# Side-chain replacements in a minibinder against a Bacteroidota helix-turn-helix protein

Target sequence: MAAKEKLKADLKVLSENLKSLRKQALIKIKGIEGYLGVDGGHYRKYEYSDNEITPNVNTLSRLSKFYGVTLDDLIKKRNLALGSDLTDLESFKKKYSAFPEYFMDSLSVPDFIRLKVFPLSEMESGLKVSEIIDLFPDEAINSKSLSRELSRMVNKGKLGRKDSSGKGSVYIYNLKESVDR

Starting binder sequence: MSDDENDPGATFHERWLLRRIRWIEYGLESDIARRNPRIRAKYLRRLARSRAAFRRARALRRAQQ

Predicted complex (target, then binder):
């Protein structure tokens, strides 16, 4: 019983890491399927923890190398970032740069928040929407879209919010204890 | 950009920007960007913004040393 629950937790971490690393690499599911040489639909199941489908050891080894991480970290480490040795990923991007269906142009607003904003140390004390935008001028994020998504995350309990002005006009958004998503 | 890529003091944000710059450069070299001025202009705008963001982030970090 305890071993089964630990296996399920490890598979959830794996699925979340596979999804997160692919998005950090700005690669669509079709792109990672092209890298692996697998048919459409099969890879997507690996990113959804409730499917109980896991990649075989060869696929996991290729993905860990592709993202520059160890297999152990891929299975166990939360908030895993792309590694430092991205030789395979960079070769793939260069070789297939003409395949727009393989690549994302940018992160979605929810993914931008989870992958770029949550890791900022400033999020412990909190940031305003304007401050977040100023930190990421390259993202060209619409402030209304950012504010709406941050508010949604507050309503779901993923973030805290404080009224900076006392008038409900300016909010500061901060991390709660542990935010993984 | 090899010195920037190997800077051990580089922040998470700086490393992300360097990777993003490199990936945008790959896109500019593609046949699609060469054939389509609208796509090429989009990539050039992103590249300029990313390079400016990187230079600002690095300058701010180094001013604290």
């Amino acid at each position: 019983m305890a071993a089964k629950e630990k296996l399920k937790a490890d598979l959830k971490v794996l699925s979340e890491n596979l999804k997160s690393l692919r998005k950090q690499a700005l690669i669509k599911i079709k792109g990672i399927e092209g890298y692996l040489g697998v048919d459409g639909g099969h890879y997507r199941k690996y990113e959804y923890s409730d499917n109980e489908i896991t990649p075989n050891v060869n696929t996991l080894s290729r993905l860990s190398k592709f993202y520059g991480v160890t297999l152990d970290d891929l299975i166990k480490k939360r908030n895993l970032a792309l590694g430092s040795d991205l030789t395979d990923l960079e070769s793939f991007k260069k070789k297939y740069s003409a395949f727009p269906e393989y690549f994302m142009d940018s992160l979605s607003v929810p993914d931008f928040i989870r992958l770029k904003v949550f890791p900022l140390s400033e999020m412990e004390s909190g940031l305003k929407v304007s401050e977040i935008i100023d930190l990421f001028p390259d993202e060209a994020i619409n402030s209304k879209s950012l504010s709406r998504e941050l508010s949604r995350m507050v309503n779901k309990g993923k973030l805290g919010r404080k009224d900076s002005s006392g008038k409900g006009s300016v909010y500061i958004y901060n991390l709660k204890e542990s935010v993984d998503r | 950009m090899s010195d920037d890529e190997n800077d051990p003091g580089a922040t998470f944000h700086e490393r992300w920007l360097l990777r993003r710059i490199r990936w945008i450069e790959y896109g500019l070299e593609s046949d699609i960007a060469r054939r389509n001025p609208r796509i090429r202009a989009k990539y050039l705008r992103r590249l300029a913004r990313s390079r400016a963001a990187f230079r600002r982030a690095r300058a701010l970090r180094r001013a604290q040393q």

The target is a helix-turn-helix protein from Bacteroidota, or possibly one domain of it. The 65-residue binder meets it mainly through its second helix, which reaches from target Pro119 and Leu135 to the stretch between Glu90 and Ser97. The binder's fourth helix lies against target Asp105, Pro137 and Asp138.

All structures and outcomes here are a model's predictions, plausible but untested by experiment. Each variant is compared with the parent, the best design so far.

## 1. Arg20→Tyr, Arg22→Phe and Tyr26→Gln

On the second helix, Arg20 touches target Leu26 and hydrogen-bonds to the target's Asp105 backbone. Arg22 forms a salt bridge with target Glu90, while Tyr26 hydrogen-bonds to that glutamate and rests against target Lys93 and Lys94.

Predicted affinity falls sharply, and no reliable complex emerges. Altering both partners of target Glu90 may be responsible, though the replacements cannot be separated.

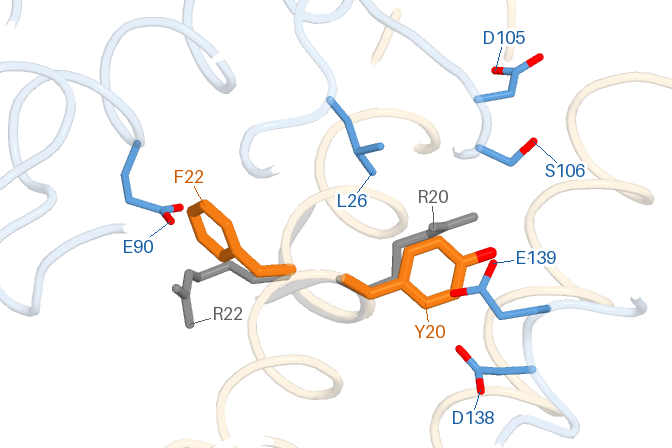
Arg20→Tyr and Arg22→Phe overlaid on the parent's pose, with old side chains gray, new ones orange and target residues, including Leu26, Glu90 and Asp105, blue. These views use one predicted model apiece and draw its polar contacts as dashes; only those that persist from model to model count as bonds in the text.

## 2. Arg19→Leu, Ala53→Ser and Arg56→Phe

Arg19 hydrogen-bonds to the backbone of target Gly83 and touches target Leu86. On the fourth helix, Ala53 meets target Pro137 and Asp138, while Arg56 has no lasting partner.

The result is a large fall in predicted affinity, with the binder's placement uncertain. Leucine cannot supply arginine's side-chain hydrogen bond, one possible cause.

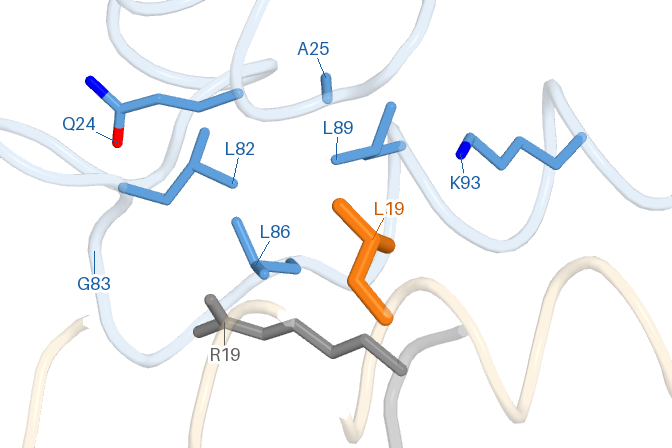
Arg19→Leu near target Gly83 and Leu86.

## 3. Leu17→Ile and Arg22→Phe

Leu17 only grazes target Asp138, and Arg22 pairs with target Glu90.

Predicted affinity falls steeply, leaving no trustworthy structure. Both variants containing Phe22 have fared badly, suggesting that a hydrophobic ring suits this acidic neighbour poorly, although neither isolates it.

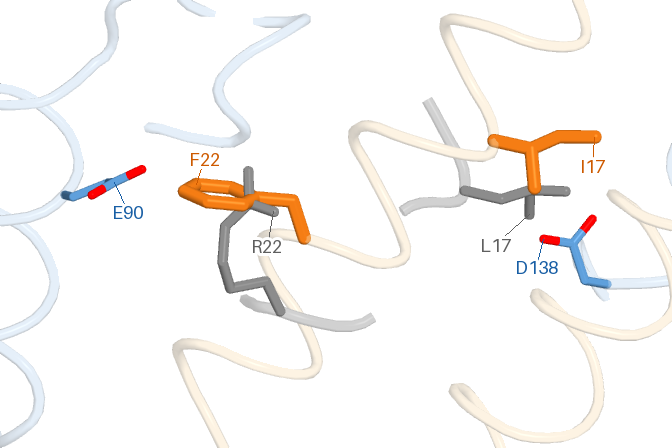
Arg22→Phe and Leu17→Ile with target Glu90 and Asp138.

## 4. Tyr26→Phe, Lys42→Ile and Tyr43→Glu

Tyr26 bonds to target Glu90 beside target Lys93 and Lys94. On the fourth helix, Lys42 brushes target Asp105 and Tyr43 makes no persistent contact.

This variant falls far below the parent in predicted affinity and cannot be placed confidently. Phenylalanine lacks tyrosine's hydrogen-bonding hydroxyl. The other replacements also make the binder more negative near an acidic patch, so either effect could matter.

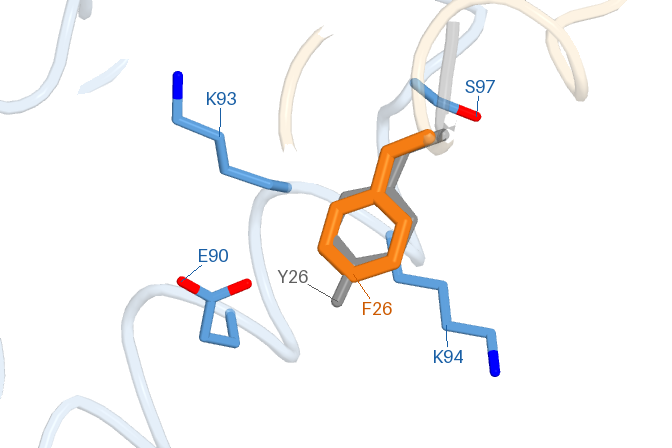
Tyr26→Phe overlaid on the parent's pose, near target Glu90, Lys93 and Lys94.

## 5. Phe12→Trp, Arg19→Phe and Ala53→Ile

Phe12 lies against target Pro119, Arg19 bonds to the target's Gly83 backbone, and Ala53 sits by target Pro137 and Asp138.

A steep fall in predicted affinity follows, without a dependable binding arrangement. Added bulk at positions 12 and 53 may crowd the interface, and Phe19 cannot keep the hydrogen bond.

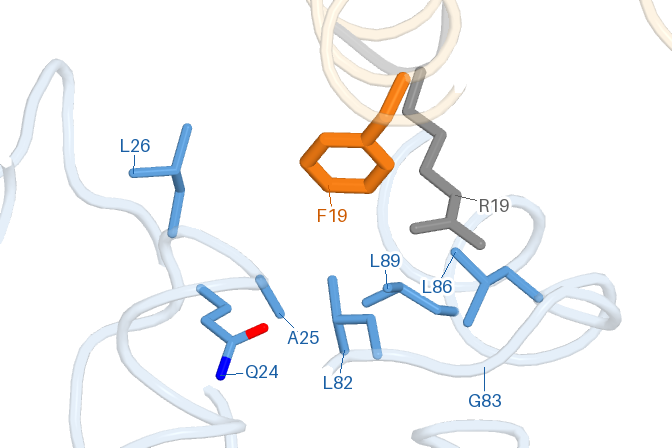
Arg19→Phe near target Leu82, Gly83 and Leu86.

## 6. Leu17→Phe and Arg46→Asn

Leu17 lies at the edge of target Asp138. Arg46, on the fourth helix, forms a salt bridge with target Asp105.

Predicted affinity falls heavily. Phe17 reaches target Phe136, but Asn46 has no stable contact. Binder His13 also loses its bond to the target's Leu135 backbone, and Arg19 leaves target Leu86. The aromatic contact apparently cannot offset these losses, and the starting design remains the parent.

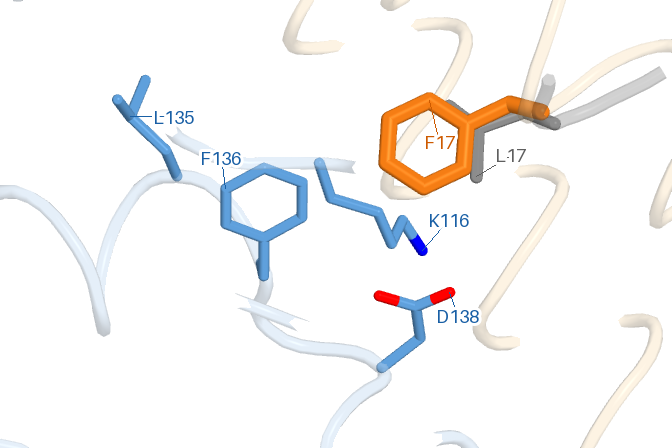
Leu17→Phe near target Leu135, Phe136 and Asp138.

## 7. Phe12→Gln and Ala53→Ser

Phe12 contacts target Pro119, and Ala53 contacts target Pro137 and Asp138.

Predicted affinity rises, and this variant becomes the parent. Ser53 keeps alanine's contacts and adds a hydrogen bond to target Asp138. Gln12 merely skims target Ala81, and Arg22 loses its packing against target Glu90. The new bond may help, but Ser53 also appeared in variant 2, so it does not guarantee a gain.

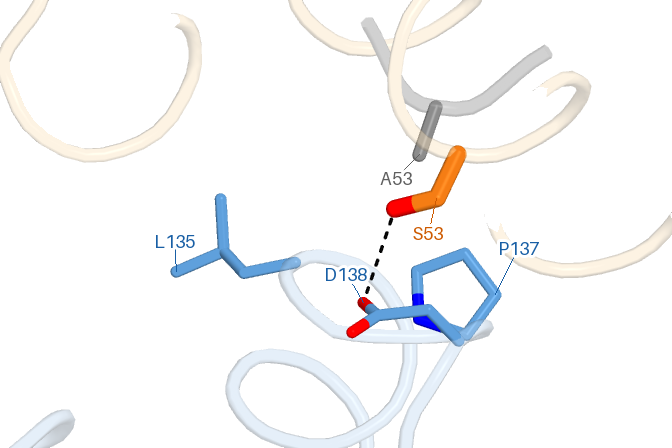
Ala53→Ser beside target Pro137 and Asp138.

## 8. Leu17→Phe, Tyr26→Phe and Tyr43→Arg

In this parent, Leu17 rests against target Asp138 and Tyr43 has no regular partner. Tyr26 retains its contacts with target Glu90, Lys93 and Lys94, and has a backbone hydrogen bond with target Ser97.

Predicted affinity falls a long way, and the model settles on no complex. Loss of the Tyr26 hydroxyl is again a suspect, but Phe17 also accompanied an earlier fall.

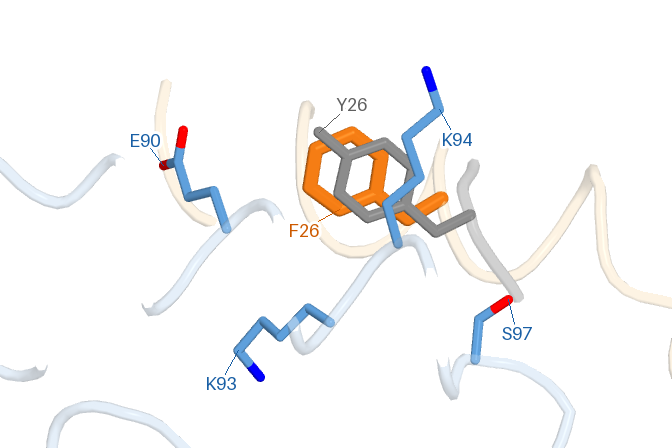
Tyr26→Phe among target Glu90, Lys93, Lys94 and Ser97.

## 9. Gly27→Lys, Ser30→Thr and Ser50→Thr

Gly27, on the second helix, scarcely meets target Ser97. Ser30, in the following loop, touches target Ser97 and Ala98, while Ser50 grazes target Asp138.

These replacements bring a rise in predicted affinity and are carried forward. Lys27 lies against target Ser97 and hydrogen-bonds to its backbone, while both threonines keep the serines' contacts. Trp23 gains target Ser97 and Phe103 but leaves target Ala25, and Arg22 again packs against target Glu90. Arg19 loses target Leu86, and Arg20 loses a salt bridge to target Glu139. Lysine may contribute both reach and greater helix stability than glycine offers.

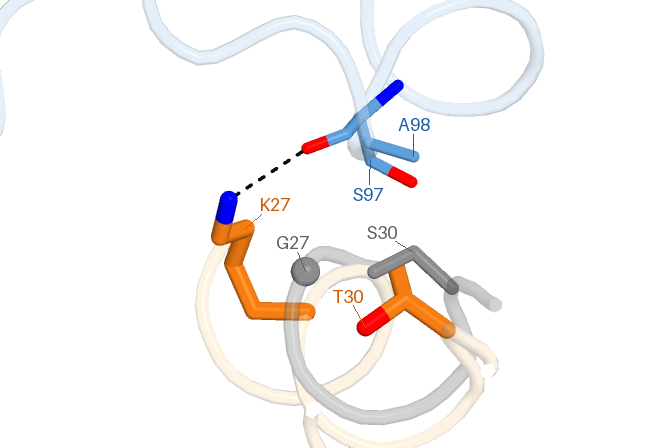
Ser30→Thr and Gly27→Lys with target Ser97 and Ala98.

## 10. Ile24→Phe, Arg49→Lys and Ser53→Ala

Ile24 has no consistent target contact. Arg49 brushes target Pro137, and Ser53 now only skirts target Pro137 and Asp138.

Predicted affinity rises, making this the new parent. Phe24 reaches target Asp138, Ala53 nestles against target Pro137, and Lys49 stays marginal. Arg46 gains a salt bridge to target Asp138, while Arg22 loses its bridge to target Glu90. Closer packing around this target loop may explain the gain, and the serine hydroxyl appears dispensable here.

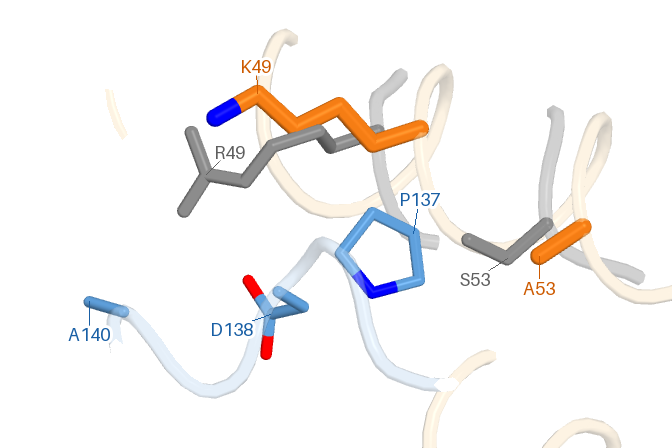
Ser53→Ala and Arg49→Lys near target Pro137 and Asp138.

## 11. Arg19→His and Trp23→Met

Arg19 now touches target Leu82, close to the similarly charged target Lys116. Trp23 lies against target Lys93, Ser97 and Phe103.

Here predicted affinity falls. His19 contacts target Leu86, Met23 keeps tryptophan's partners, and Lys27 no longer packs against target Ser97. Methionine may cover this surface less fully than a broad ring, and any relief of charge repulsion at position 19 seems insufficient.

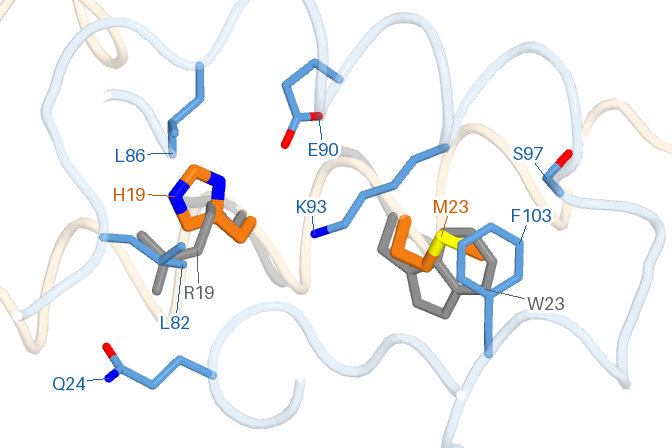
Trp23→Met and Arg19→His near target Leu82, Leu86, Lys93, Ser97 and Phe103.

## 12. Arg15→Ala, Arg19→Lys and Thr30→Val

Arg15 lightly touches target Leu82, which Arg19 meets more fully. Thr30 contacts target Ser97 and Ala98.

The fall in predicted affinity is large, and the binding geometry is unresolved. Lysine preserves charge and valine preserves shape, so the parent's contacts offer no clear explanation.

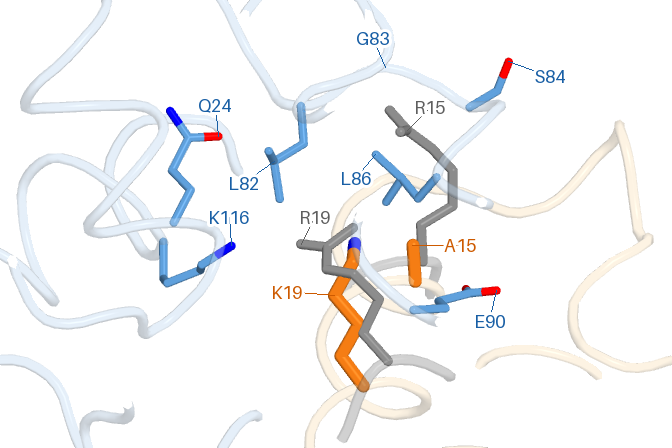
Arg19→Lys and Arg15→Ala near target Leu82 and Lys116.

## 13. His13→Ile, Arg20→His and Trp23→Tyr

His13 sits among target Leu120, Leu135 and Phe136, hydrogen-bonding to the Leu135 backbone. Arg20 touches target Leu26 and forms salt bridges with target Asp138 and Glu139. Trp23 covers target Lys93, Ser97 and Phe103.

Predicted affinity falls markedly, with no credible placement. Isoleucine cannot make histidine's bond, histidine is shorter than arginine and mostly neutral, and tyrosine is smaller than tryptophan. Any of these differences could contribute.

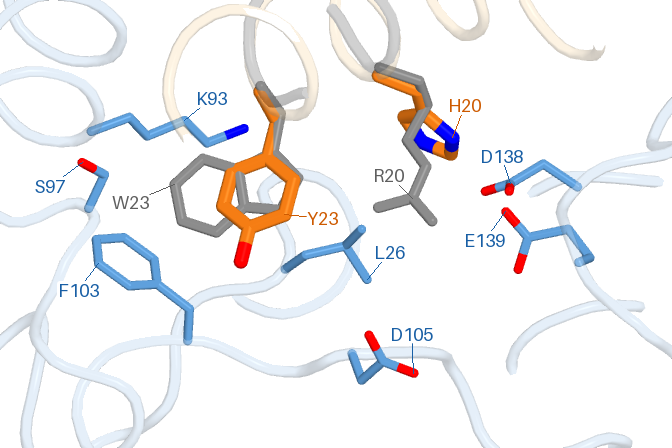
Arg20→His and Trp23→Tyr overlaid on the parent's pose, near target Lys93, Phe103, Asp138 and Glu139.

## 14. Gln12→Met and Arg22→Lys

Gln12 grazes target Ala81 and Pro119, while Arg22 lies against target Glu90.

Predicted affinity is essentially unchanged, and the parent is retained. Met12 meets both target residues more fully, and Lys22 keeps the glutamate contact. Both positions seem to tolerate these flexible side chains, unless opposing effects cancel.

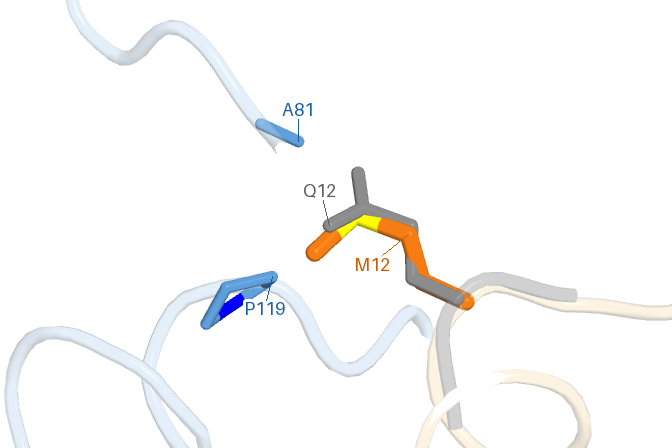
Gln12→Met with target Ala81 and Pro119.

## 15. Trp16→His, Glu29→Lys and Arg46→Trp

Trp16 contacts target Leu26, Lys116 and Phe136, and Glu29 brushes target Lys94. Arg46 forms salt bridges with target Asp105 and Asp138.

Predicted affinity falls far, and no convincing complex forms in the model. Likely contributors are the smaller ring at 16, the lost charge at 46, and a new positive charge near target Lys94.

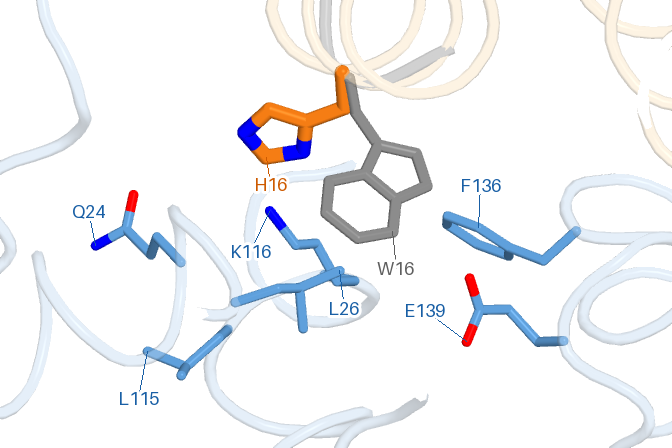
Trp16→His overlaid on the parent's pose, near target Leu26, Lys116 and Phe136.

## 16. His13→Met, Trp23→Ile and Glu29→Asp

His13 bonds to the target's Leu135 backbone, Trp23 rests against target Lys93, Ser97 and Phe103, and Glu29 is peripheral to target Lys94.

A pronounced fall in predicted affinity results, with the pose in doubt. Removing both histidine's hydrogen bond and tryptophan's broad surface is a plausible cause.

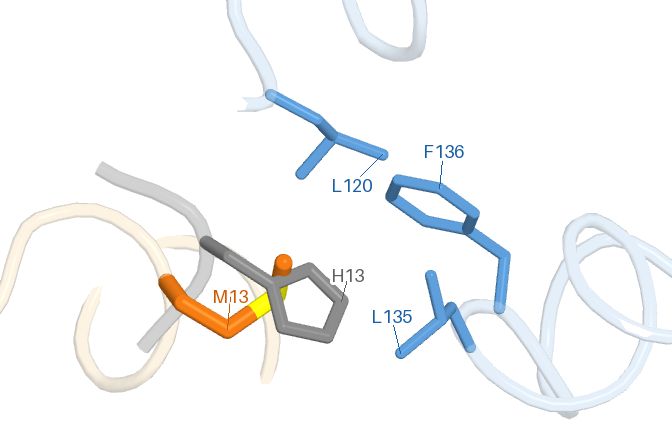
His13→Met among target Leu120, Leu135 and Phe136.

## What the target favors

The best design is variant 10, with far higher predicted affinity than the start and a confidently modelled interface. It carries Phe12→Gln, Ile24→Phe, Gly27→Lys, Ser30→Thr, Arg49→Lys and Ser50→Thr, with position 53 restored to alanine.

Final binder sequence: MSDDENDPGATQHERWLLRRIRWFEYKLETDIARRNPRIRAKYLRRLAKTRAAFRRARALRRAQQ

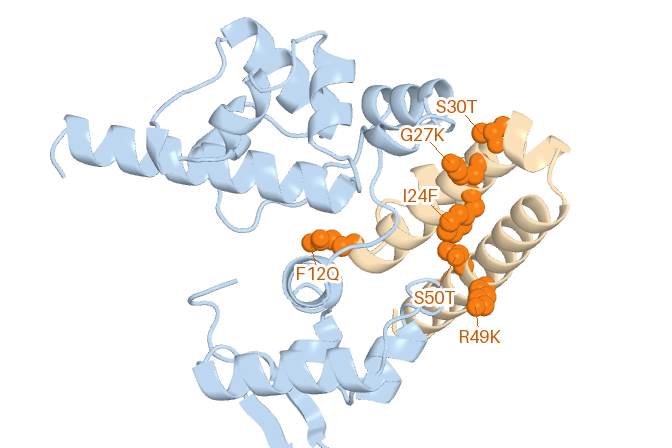
The final complex, with the target pale blue, the binder pale orange and side chains that differ from the start as orange spheres.

Because replacements always came in groups, preferences at single positions are inferences. Along the binder's second helix, the predictions favor His13 for bonding to the target's Leu135 backbone, large aromatic rings at Trp16 and Trp23, and Tyr26 with its hydroxyl available to target Glu90. Lys27 and Thr30 suit the target's Ser97 loop. The acidic patch of target Asp105, Asp138 and Glu139 favors arginines at binder positions 20 and 46, with Phe24 alongside and a small residue at 53 against target Pro137.

Position 12 accepts glutamine or methionine, and position 22 arginine or lysine. Arg19 is best retained despite its proximity to target Lys116, since every variant replacing it has lower predicted affinity. The predictions argue against shrinking the tryptophans and against trading the interface's charged or hydrogen-bonding side chains for hydrophobic ones.